The starting design is a 117-residue nanobody (VHH) aimed at the MPN domain of the UPF0758 protein CA_C1241 from Clostridium acetobutylicum. Nothing here is measured: structures and outcomes alike are computed predictions.

The target sequence: KITSPKEAANLVMEQLRSFNKEHLYVIMLNTKNIVIKISDVSVGSLNSSIVHPREVYVEPILKHAASIILCHNHPSGDPKPSNEDLNITKRLYECSKFIGIELLDHIIIGDGIYISLKEEGLL

The starting nanobody: QLQLVESGGGLVQAGGSLRLSCTASGSADVGGWFRQGPGKEREFVAVIFVDVGLTYYVDSVKGRFTISRDNAKNTLYLQMNSLKSEDTAVYYCAALTFSPPGSQEYWGKGTRVTVSS

Predicted structure:
Amino acid sequence: KITSPKEAANLVMEQLRSFNKEHLYVIMLNTKNIVIKISDVSVGSLNSSIVHPREVYVEPILKHAASIILCHNHPSGDPKPSNEDLNITKRLYECSKFIGIELLDHIIIGDGIYISLKEEGLL
Amino acid sequence: QLQLVESGGGLVQAGGSLRLSCTASGSADVGGWFRQGPGKEREFVAVIFVDVGLTYYVDSVKGRFTISRDNAKNTLYLQMNSLKSEDTAVYYCAALTFSPPGSQEYWGKGTRVTVSS
């Protein structure tokens, strides 16, 4: 059960912080914020031309998720969002409103630290 | 600018069927149907990811409605079977195009569906 960005970050921190490439995880939640599944949907540098919304939303649709949380790592250890991170987030957020599966947050994982785009007012 | 034109709405008796069509002036990445009943907010009905055919429906129409597309004609369909009075609404065709850095939503003007008991 996830009720905060910190809980989401803690769930994936040890896996994501250890990768030497960027990975995008999708945490799928039911209506009670219980995790249904976590999927690794992209490996390599994230940008809006590579990360297609259908790749993010296919499994949440099939699993009947009520909402999702996006998490990805920066191998540098610095969770500061790039312009591409913000662009991808906007694109996926707009898609979420169209599909009816809520995008709750996008969390960027560094080395033991994280940034929640929702807490930063960027979502 | 993508233009969407709905057709196929009308009056139908409960238990009956209608097929809504939506012709687009160009291609889209996601197609969808939404509806707005009297005095209600607009609600999601169905979507299709146009390139792969993946579909998703609101629970109240699952098993009764089918969204589909004809990519050669840039046309989206909603086959509505076993219609109920609560399906009475203005049905809107919608499309989403993915244009970096974001996306664009496009909406039709709507077609009215009335289900009589």

Numbering runs sequentially along each chain, not by an antibody scheme. The nanobody sits against a largely helical surface, gathering its Val30, Phe34, Val47, Ala94 and Leu96 around the target's Phe98. Binder Phe49, Leu54 and Tyr56 cover a hydrophobic patch that includes target Val58 and Ile61. Binder Asp51 forms a salt bridge with target Arg54, and binder Ser103 hydrogen-bonds to target Glu94. The nanobody also has a Phe98 of its own, lying against target His52, Pro53, Arg91 and Cys95.

Each variant is built on, and compared with, the best design so far, called the baseline.

## Position 30

Is the binder predicted to gain or lose affinity on changing valine 30 to isoleucine?

Prediction: Neither; affinity is roughly conserved, and the baseline stays.

Val30 rests against target Phe98, and isoleucine offers similar branched, hydrophobic chemistry with one more carbon. The variant cannot be placed reliably on the target, so whether that contact survives is uncertain.

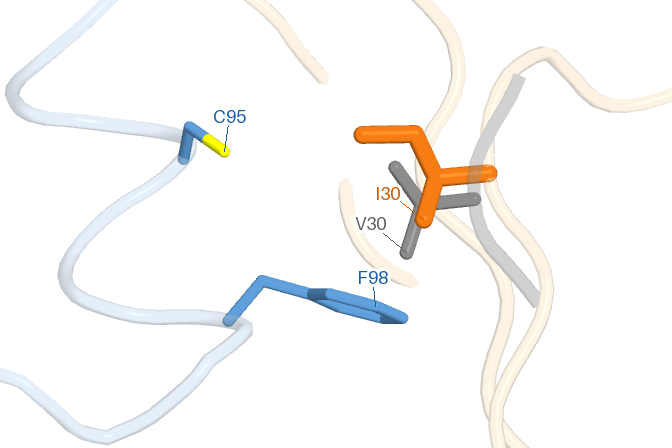
Valine 30 to isoleucine near target Cys95 and Phe98, with the old side chain gray, the new one orange and target residues blue. Here and below, any dashes link polar atoms that lie close in one sampled model; the text follows the consensus of the predictions, so the two can differ.

## Positions 96 and 100

Is the computed effect of leucine 96 to tryptophan plus proline 100 to tyrosine positive, negative or null?

Prediction: Negative, and neither substitution is kept.

Binder Leu96 contacts target Cys95 and Phe98, while Pro100 only grazes target Ser48. Both replacements add large rings, and losing proline also frees the loop's backbone. Either could matter, and the variant's placement is too uncertain to tell.

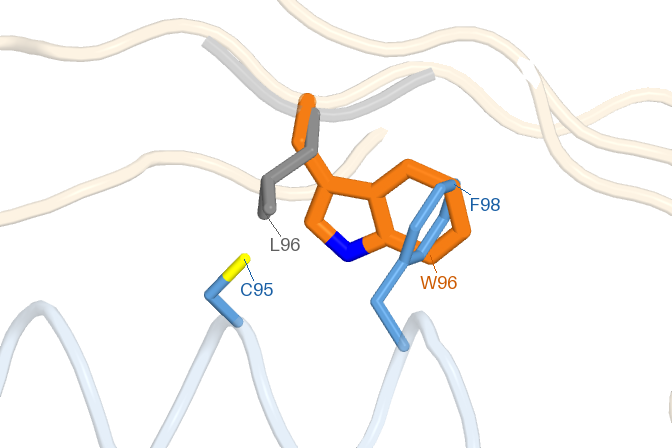
Leucine 96 to tryptophan, overlaid on the baseline's pose beside target Cys95 and Phe98.

## Positions 96 and 103

Are leucine 96 to methionine and serine 103 to asparagine together expected to enhance or reduce affinity?

Prediction: They are expected to enhance it, and this variant becomes the baseline.

The flexible Met96 keeps leucine's contacts with target Cys95 and Phe98. Asn103 switches partners, leaving target Glu94 to lie against target Arg91 and hydrogen-bond with its side chain and backbone, a role that suits an amide able to donate and accept.

Elsewhere, binder Leu54 picks up target Ile61 and Leu62, while binder Val52, Phe98 and Pro101 lose contact with target Arg54, Arg91 and Asn87, respectively. The new hydrogen bonds may help, but neither substitution can be credited alone.

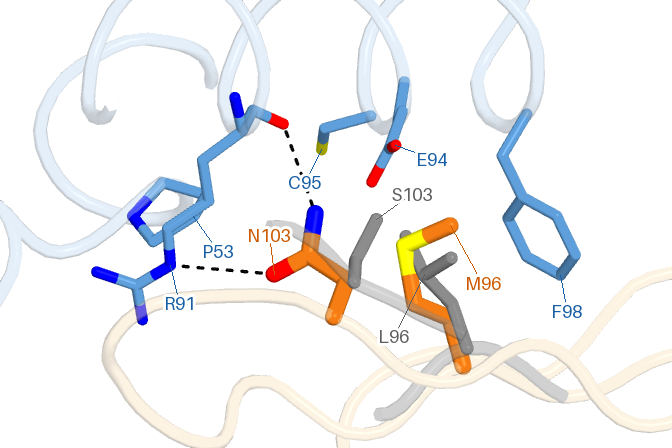
Serine 103 to asparagine and leucine 96 to methionine, with target Arg91, Glu94, Cys95 and Phe98.

## Position 96

Does methionine 96 to tryptophan enhance modelled binding?

Prediction: No, it greatly reduces binding, so Met96 stays.

Methionine fits against target Cys95 and Phe98, whereas tryptophan leaves the binder without a dependable placement. This time tryptophan is the only change, suggesting that the site lacks room for a rigid double ring.

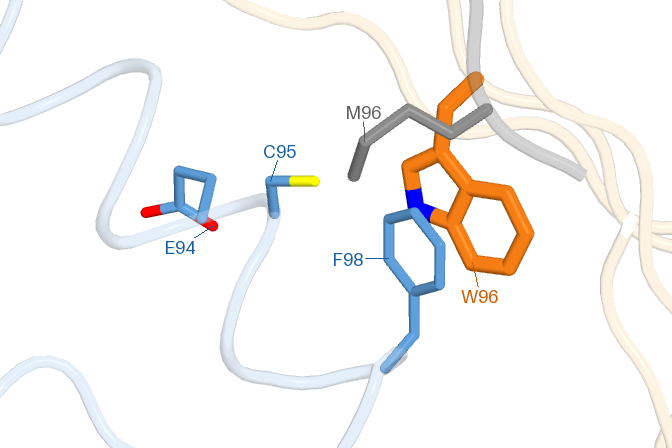
Methionine 96 to tryptophan beside target Glu94, Cys95 and Phe98.

## Positions 54 and 103

With leucine 54 to isoleucine and asparagine 103 to leucine, would the binder be expected to hold on more firmly?

Prediction: No, far less firmly. The baseline stands.

Binder Leu54 touches target Val58, Ile61 and Leu62, and isoleucine moves its branch point. Leucine at 103 cannot make asparagine's side-chain hydrogen bonds near target Arg91. Both are plausible costs, but no trustworthy complex emerges to distinguish them.

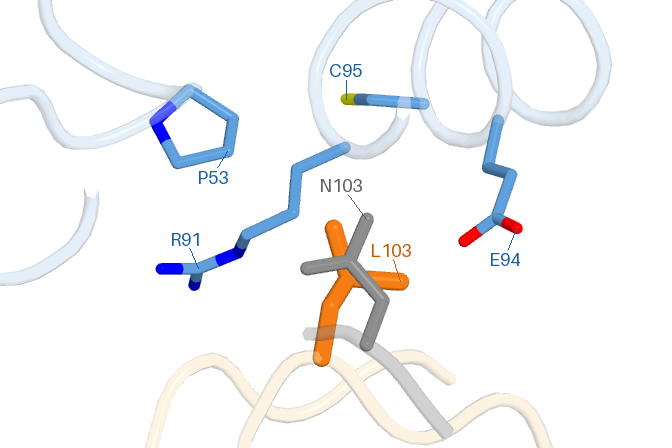
Asparagine 103 to leucine among target Pro53, Arg91, Glu94 and Cys95.

## Positions 49 and 102

Does the variant with phenylalanine 49 to leucine and glycine 102 to tyrosine gain or lose predicted affinity?

Prediction: It gains a great deal and becomes the baseline.

Phe49 reaches target Arg54, Ile61 and Ile99; the smaller Leu49 settles on target Val58 and Ile61. Tyr102 only brushes target Lys90 and Arg91, much as glycine skims Arg91. Binder Asp51 now lies snugly against target Arg54 and binder Pro100 meets Arg91, though binder Leu54 lets go of Ile61.

Leucine may suit this aliphatic patch better than a ring does, but its contribution cannot be separated from tyrosine's.

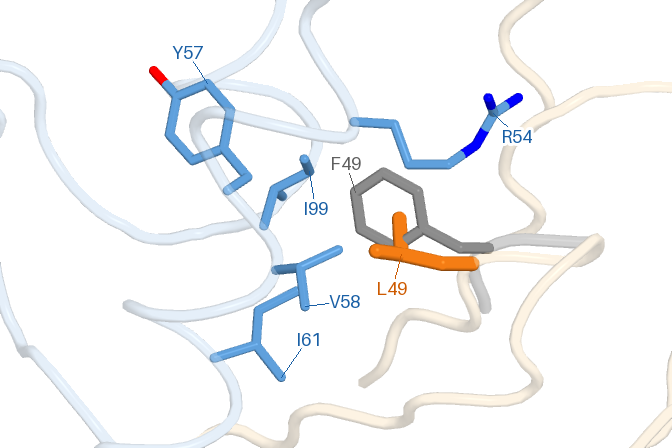
Phenylalanine 49 to leucine, with target Arg54, Val58, Ile61 and Ile99.

## Glutamate 51 and aspartate 54

Is the effect of aspartate 51 to glutamate plus leucine 54 to aspartate on computed affinity positive, negative or null?

Prediction: Strongly negative, so both are discarded.

Glutamate lengthens the side chain that forms the salt bridge with target Arg54. Aspartate puts a charge where leucine covers target Val58 and Leu62, probably a poor match for that oily surface. The new contacts cannot be assigned with confidence.

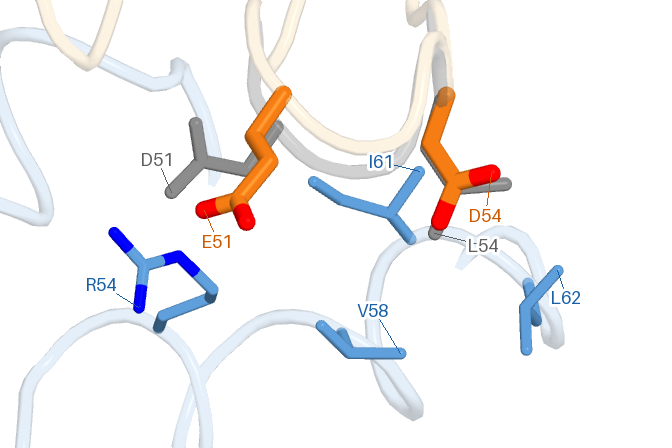
Leucine 54 to aspartate and aspartate 51 to glutamate, overlaid on the baseline's pose by target Arg54, Val58 and Leu62.

## Glutamate 51 and phenylalanine 54

Is aspartate 51 to glutamate, paired with leucine 54 to phenylalanine, expected to enhance or reduce affinity?

Prediction: It is expected to reduce affinity sharply. The baseline is unchanged.

Phenylalanine preserves the hydrophobic character facing target Val58 and Leu62, yet the binder again has no clear position. The ring may be too bulky, or the glutamate shared by both variants may disturb the bridge to target Arg54.

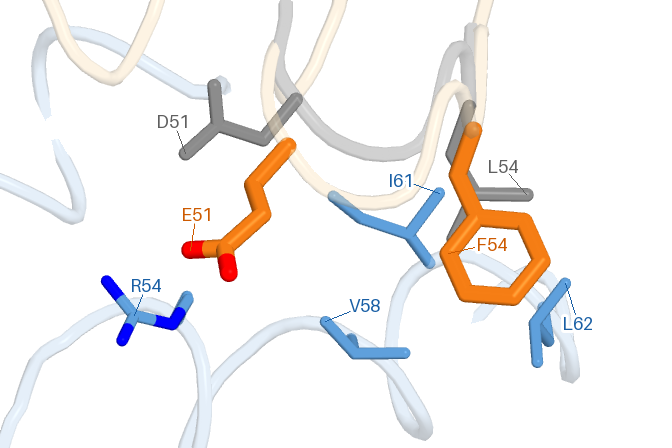
Leucine 54 to phenylalanine and aspartate 51 to glutamate, with target Arg54, Val58, Ile61 and Leu62.

## Positions 98 and 102

Do the binder substitutions phenylalanine 98 to aspartate and tyrosine 102 to glutamate enhance predicted binding?

Prediction: No, they reduce binding and are dropped.

In the baseline, binder Phe98 lies against target Pro53, Arg54 and Cys95. Asp98 keeps Pro53 and forms salt bridges with target Arg54 and Arg91, while Glu102 remains marginal. Binder Asp29 gains close contact with Arg54 as Asp51 loses its snug fit there. Charged groups pay a price for leaving water, so the new bridges may not make up for the missing ring.

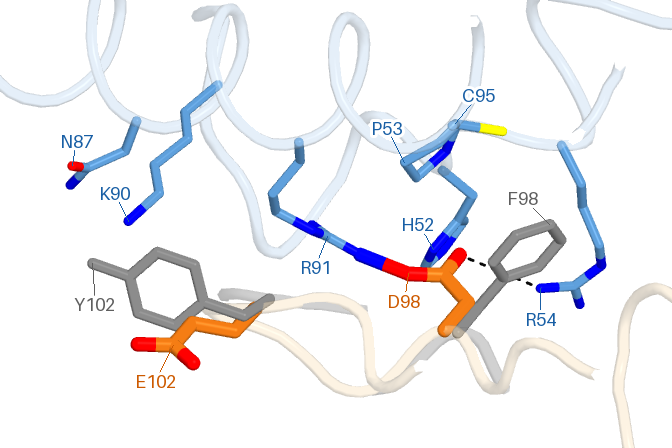
Phenylalanine 98 to aspartate and tyrosine 102 to glutamate, with target Pro53, Arg54, Arg91 and Cys95.

## Position 54

Would leucine 54 to valine give the binder a firmer modelled hold?

Prediction: No, a much weaker one. Leu54 stays.

The shorter valine retains target Leu62 but trades Val58 for Ile61. Farther away, binder Tyr102 closes on target Arg91, but Pro100 loses its contact with that arginine, Asn103 loses a hydrogen bond to it, and Asp51 fits less closely against target Arg54. Leucine's reach seems to help seat the whole interface.

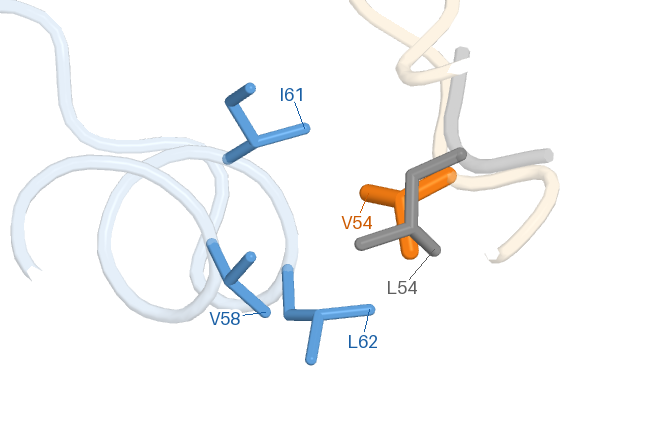
Leucine 54 to valine beside target Val58, Ile61 and Leu62.

## Positions 94 and 98

Does the binder gain or lose computed affinity with alanine 94 to leucine and phenylalanine 98 to glutamate?

Prediction: It loses heavily, and the baseline holds.

The small binder Ala94 abuts target Phe98, where leucine may crowd the ring. Glutamate replaces the binder's aromatic contact with target Pro53, Arg54 and Cys95 with a charge. The resulting arrangement is uncertain, so the blame cannot be divided.

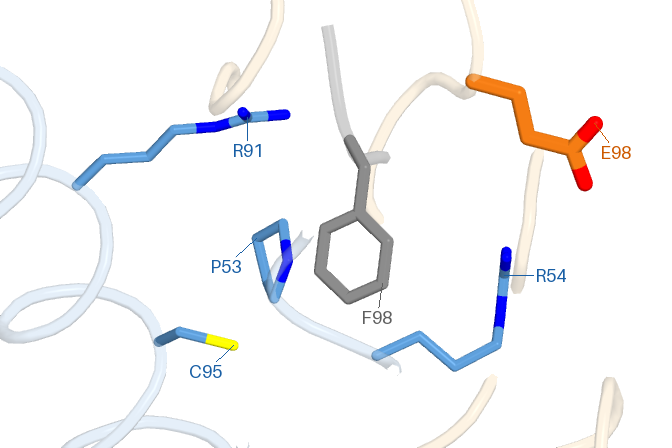
Phenylalanine 98 to glutamate, overlaid on the baseline's pose by target Pro53, Arg54, Arg91 and Cys95.

## Positions 49 and 55

Is the predicted effect of leucine 49 to tyrosine plus threonine 55 to tryptophan positive, negative or null?

Prediction: Strongly negative; neither is carried forward.

Leu49 sits on target Val58 and Ile61, while Thr55 hardly reaches Ile61. Two large aromatics might overfill this area, although there is no reliable structure to confirm it.

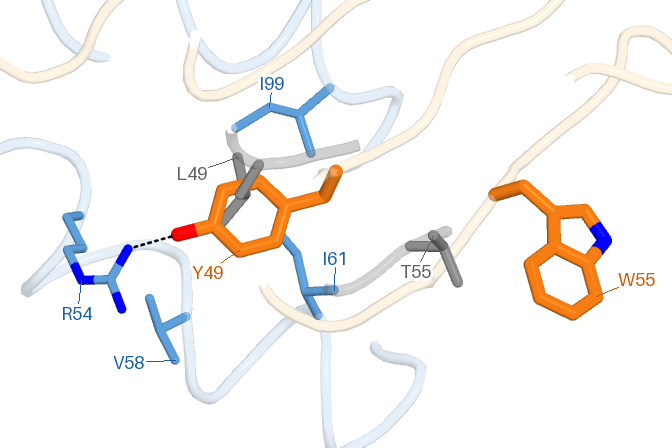
Leucine 49 to tyrosine and threonine 55 to tryptophan, with target Arg54, Val58, Ile61 and Ile99.

## Position 49

Is leucine 49 to lysine expected to be affinity-enhancing or affinity-reducing?

Prediction: It is expected to be strongly reducing, so Leu49 remains.

The variant finds no convincing fit. Lysine brings a positive charge to the hydrophobic contact with target Val58 and Ile61, near the positive target Arg54, so both charge burial and repulsion could count against it.

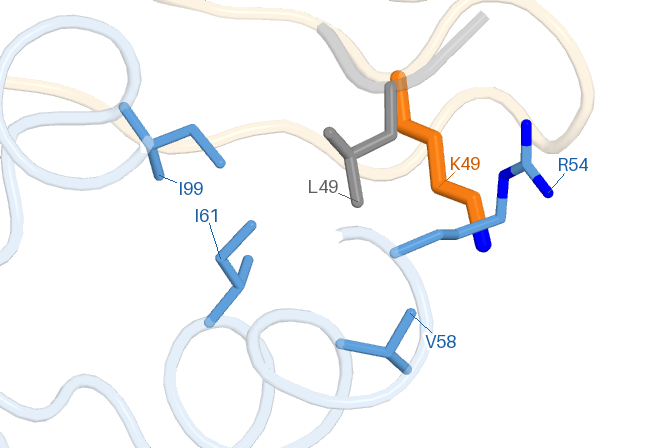
Leucine 49 to lysine, overlaid on the baseline's pose near target Arg54, Val58, Ile61 and Ile99.

## Position 29

Does aspartate 29 to tyrosine enhance computed binding?

Prediction: No, it reduces binding severely and is not kept.

Binder Asp29 has no consistent target contact in the baseline, and the tyrosine variant's placement is unresolved. The contacts do not explain this result.

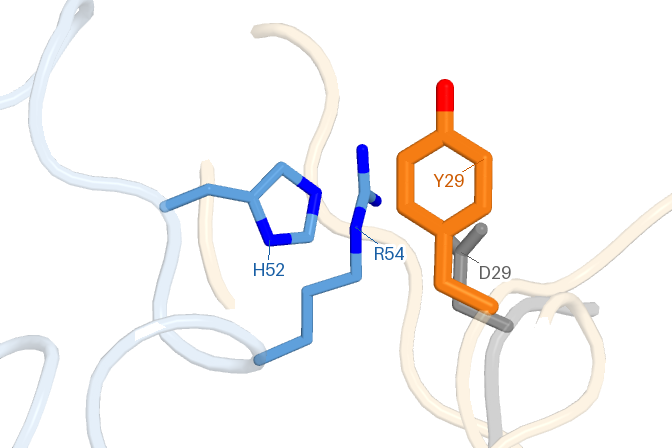
Aspartate 29 to tyrosine, with target His52 and Arg54.

## Positions 56 and 105

Given tyrosine 56 to isoleucine and glutamate 105 to phenylalanine, would the binder be predicted to grip more firmly?

Prediction: No, less firmly. The baseline stays.

Tyr56 spans target Ile61, Gly100 and Ile101 and hydrogen-bonds to the backbone of target Ala65. Ile56 touches target Ile99 and Ile101 but lacks that bond. Phe105 keeps glutamate's contact with target Phe98 and adds target Glu94. The lost hydrogen bond is a plausible cost, though neither substitution is tried alone.

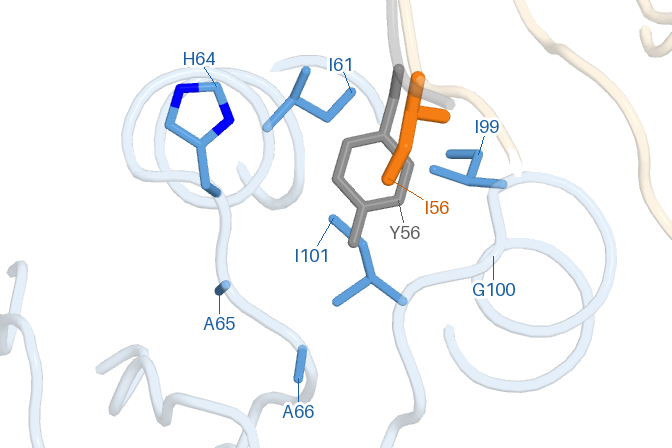
Tyrosine 56 to isoleucine, with target Ile61, Ala65, Ile99, Gly100 and Ile101.

## Alanine at position 30

Does the valine 30 to alanine variant gain or lose modelled affinity?

Prediction: It gains by a wide margin and becomes the baseline.

Ala30 still touches target Phe98, and binder Phe44 now reaches that ring too. The binder's own Phe98 gains a backbone hydrogen bond to target Arg91, while Pro100 loses contact with that arginine. Since isoleucine made little difference here, removing the branch it shares with valine may be what lets the surfaces settle together.

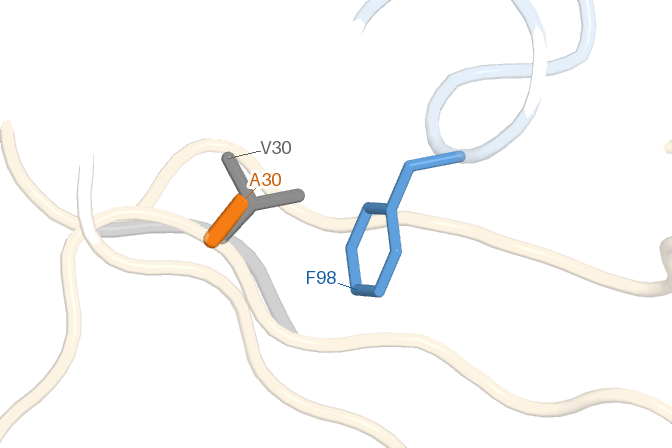
Valine 30 to alanine beside target Phe98.

## Positions 56 and 98

Is the effect of the binder substitutions tyrosine 56 to leucine and phenylalanine 98 to glutamine on predicted affinity positive, negative or null?

Prediction: Strongly negative, and both are set aside.

Leucine lacks tyrosine's hydroxyl for bonding to target Ala65, and glutamine puts a polar group where a ring meets target His52, Pro53 and Cys95. The variant's contacts are uncertain, but it may weaken two separate anchors at once.

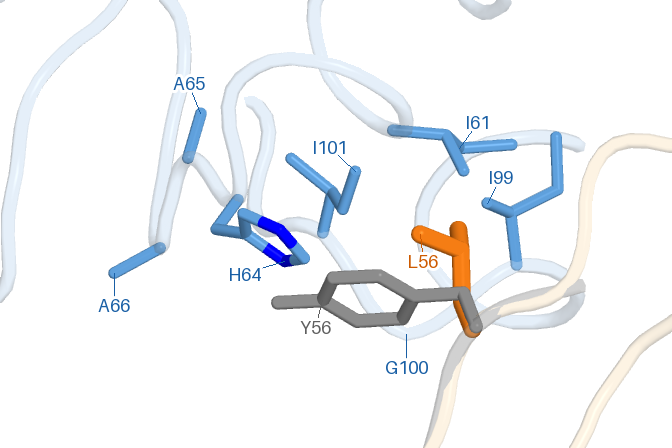
Tyrosine 56 to leucine, overlaid on the baseline's pose by target Ile61, Ala65, Gly100 and Ile101.

## What the target asks of a binder

The best design, predicted to bind far better than the start, carries valine 30 to alanine, phenylalanine 49 to leucine, leucine 96 to methionine, glycine 102 to tyrosine and serine 103 to asparagine. Its interface is modelled with confidence.

Its sequence: QLQLVESGGGLVQAGGSLRLSCTASGSADAGGWFRQGPGKEREFVAVILVDVGLTYYVDSVKGRFTISRDNAKNTLYLQMNSLKSEDTAVYYCAAMTFSPPYNQEYWGKGTRVTVSS

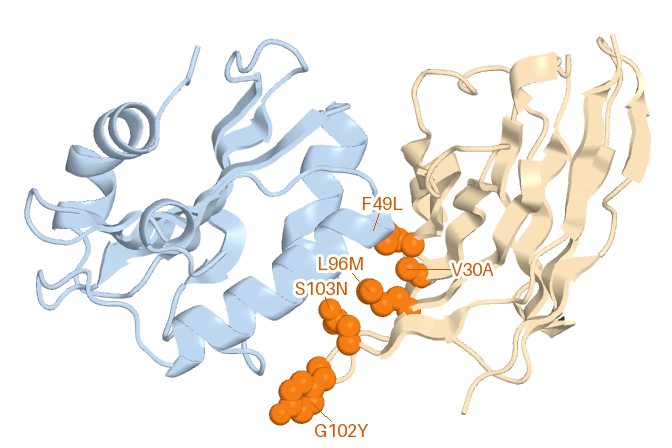
The final complex, with the target pale blue, the binder pale orange and the side chains that differ from the start as orange spheres.

The predictions favor a close hydrophobic enclosure for target Phe98, built from binder Phe34, Phe44 and Val47, small alanines at 30 and 94, and a flexible Met96. Alanine at 30 is the only gain traced to a single substitution. Over target Val58, Ile61 and Leu62, they favor leucines at binder positions 49 and 54.

Around that core, the preferred design keeps aromatics at binder positions 56 and 98, a short acidic Asp51 for target Arg54, and a hydrogen-bonding Asn103 for target Arg91. These preferences are less certain because they come from paired substitutions.

The clearest things to avoid in the binder are tryptophan at 96, lysine at 49, valine at 54 and tyrosine at 29. Every variant with a polar or charged replacement for binder Phe98 also fares worse, even one that adds salt bridges. Overall, the predictions favor side chains sized to fit this surface over added bulk or charge.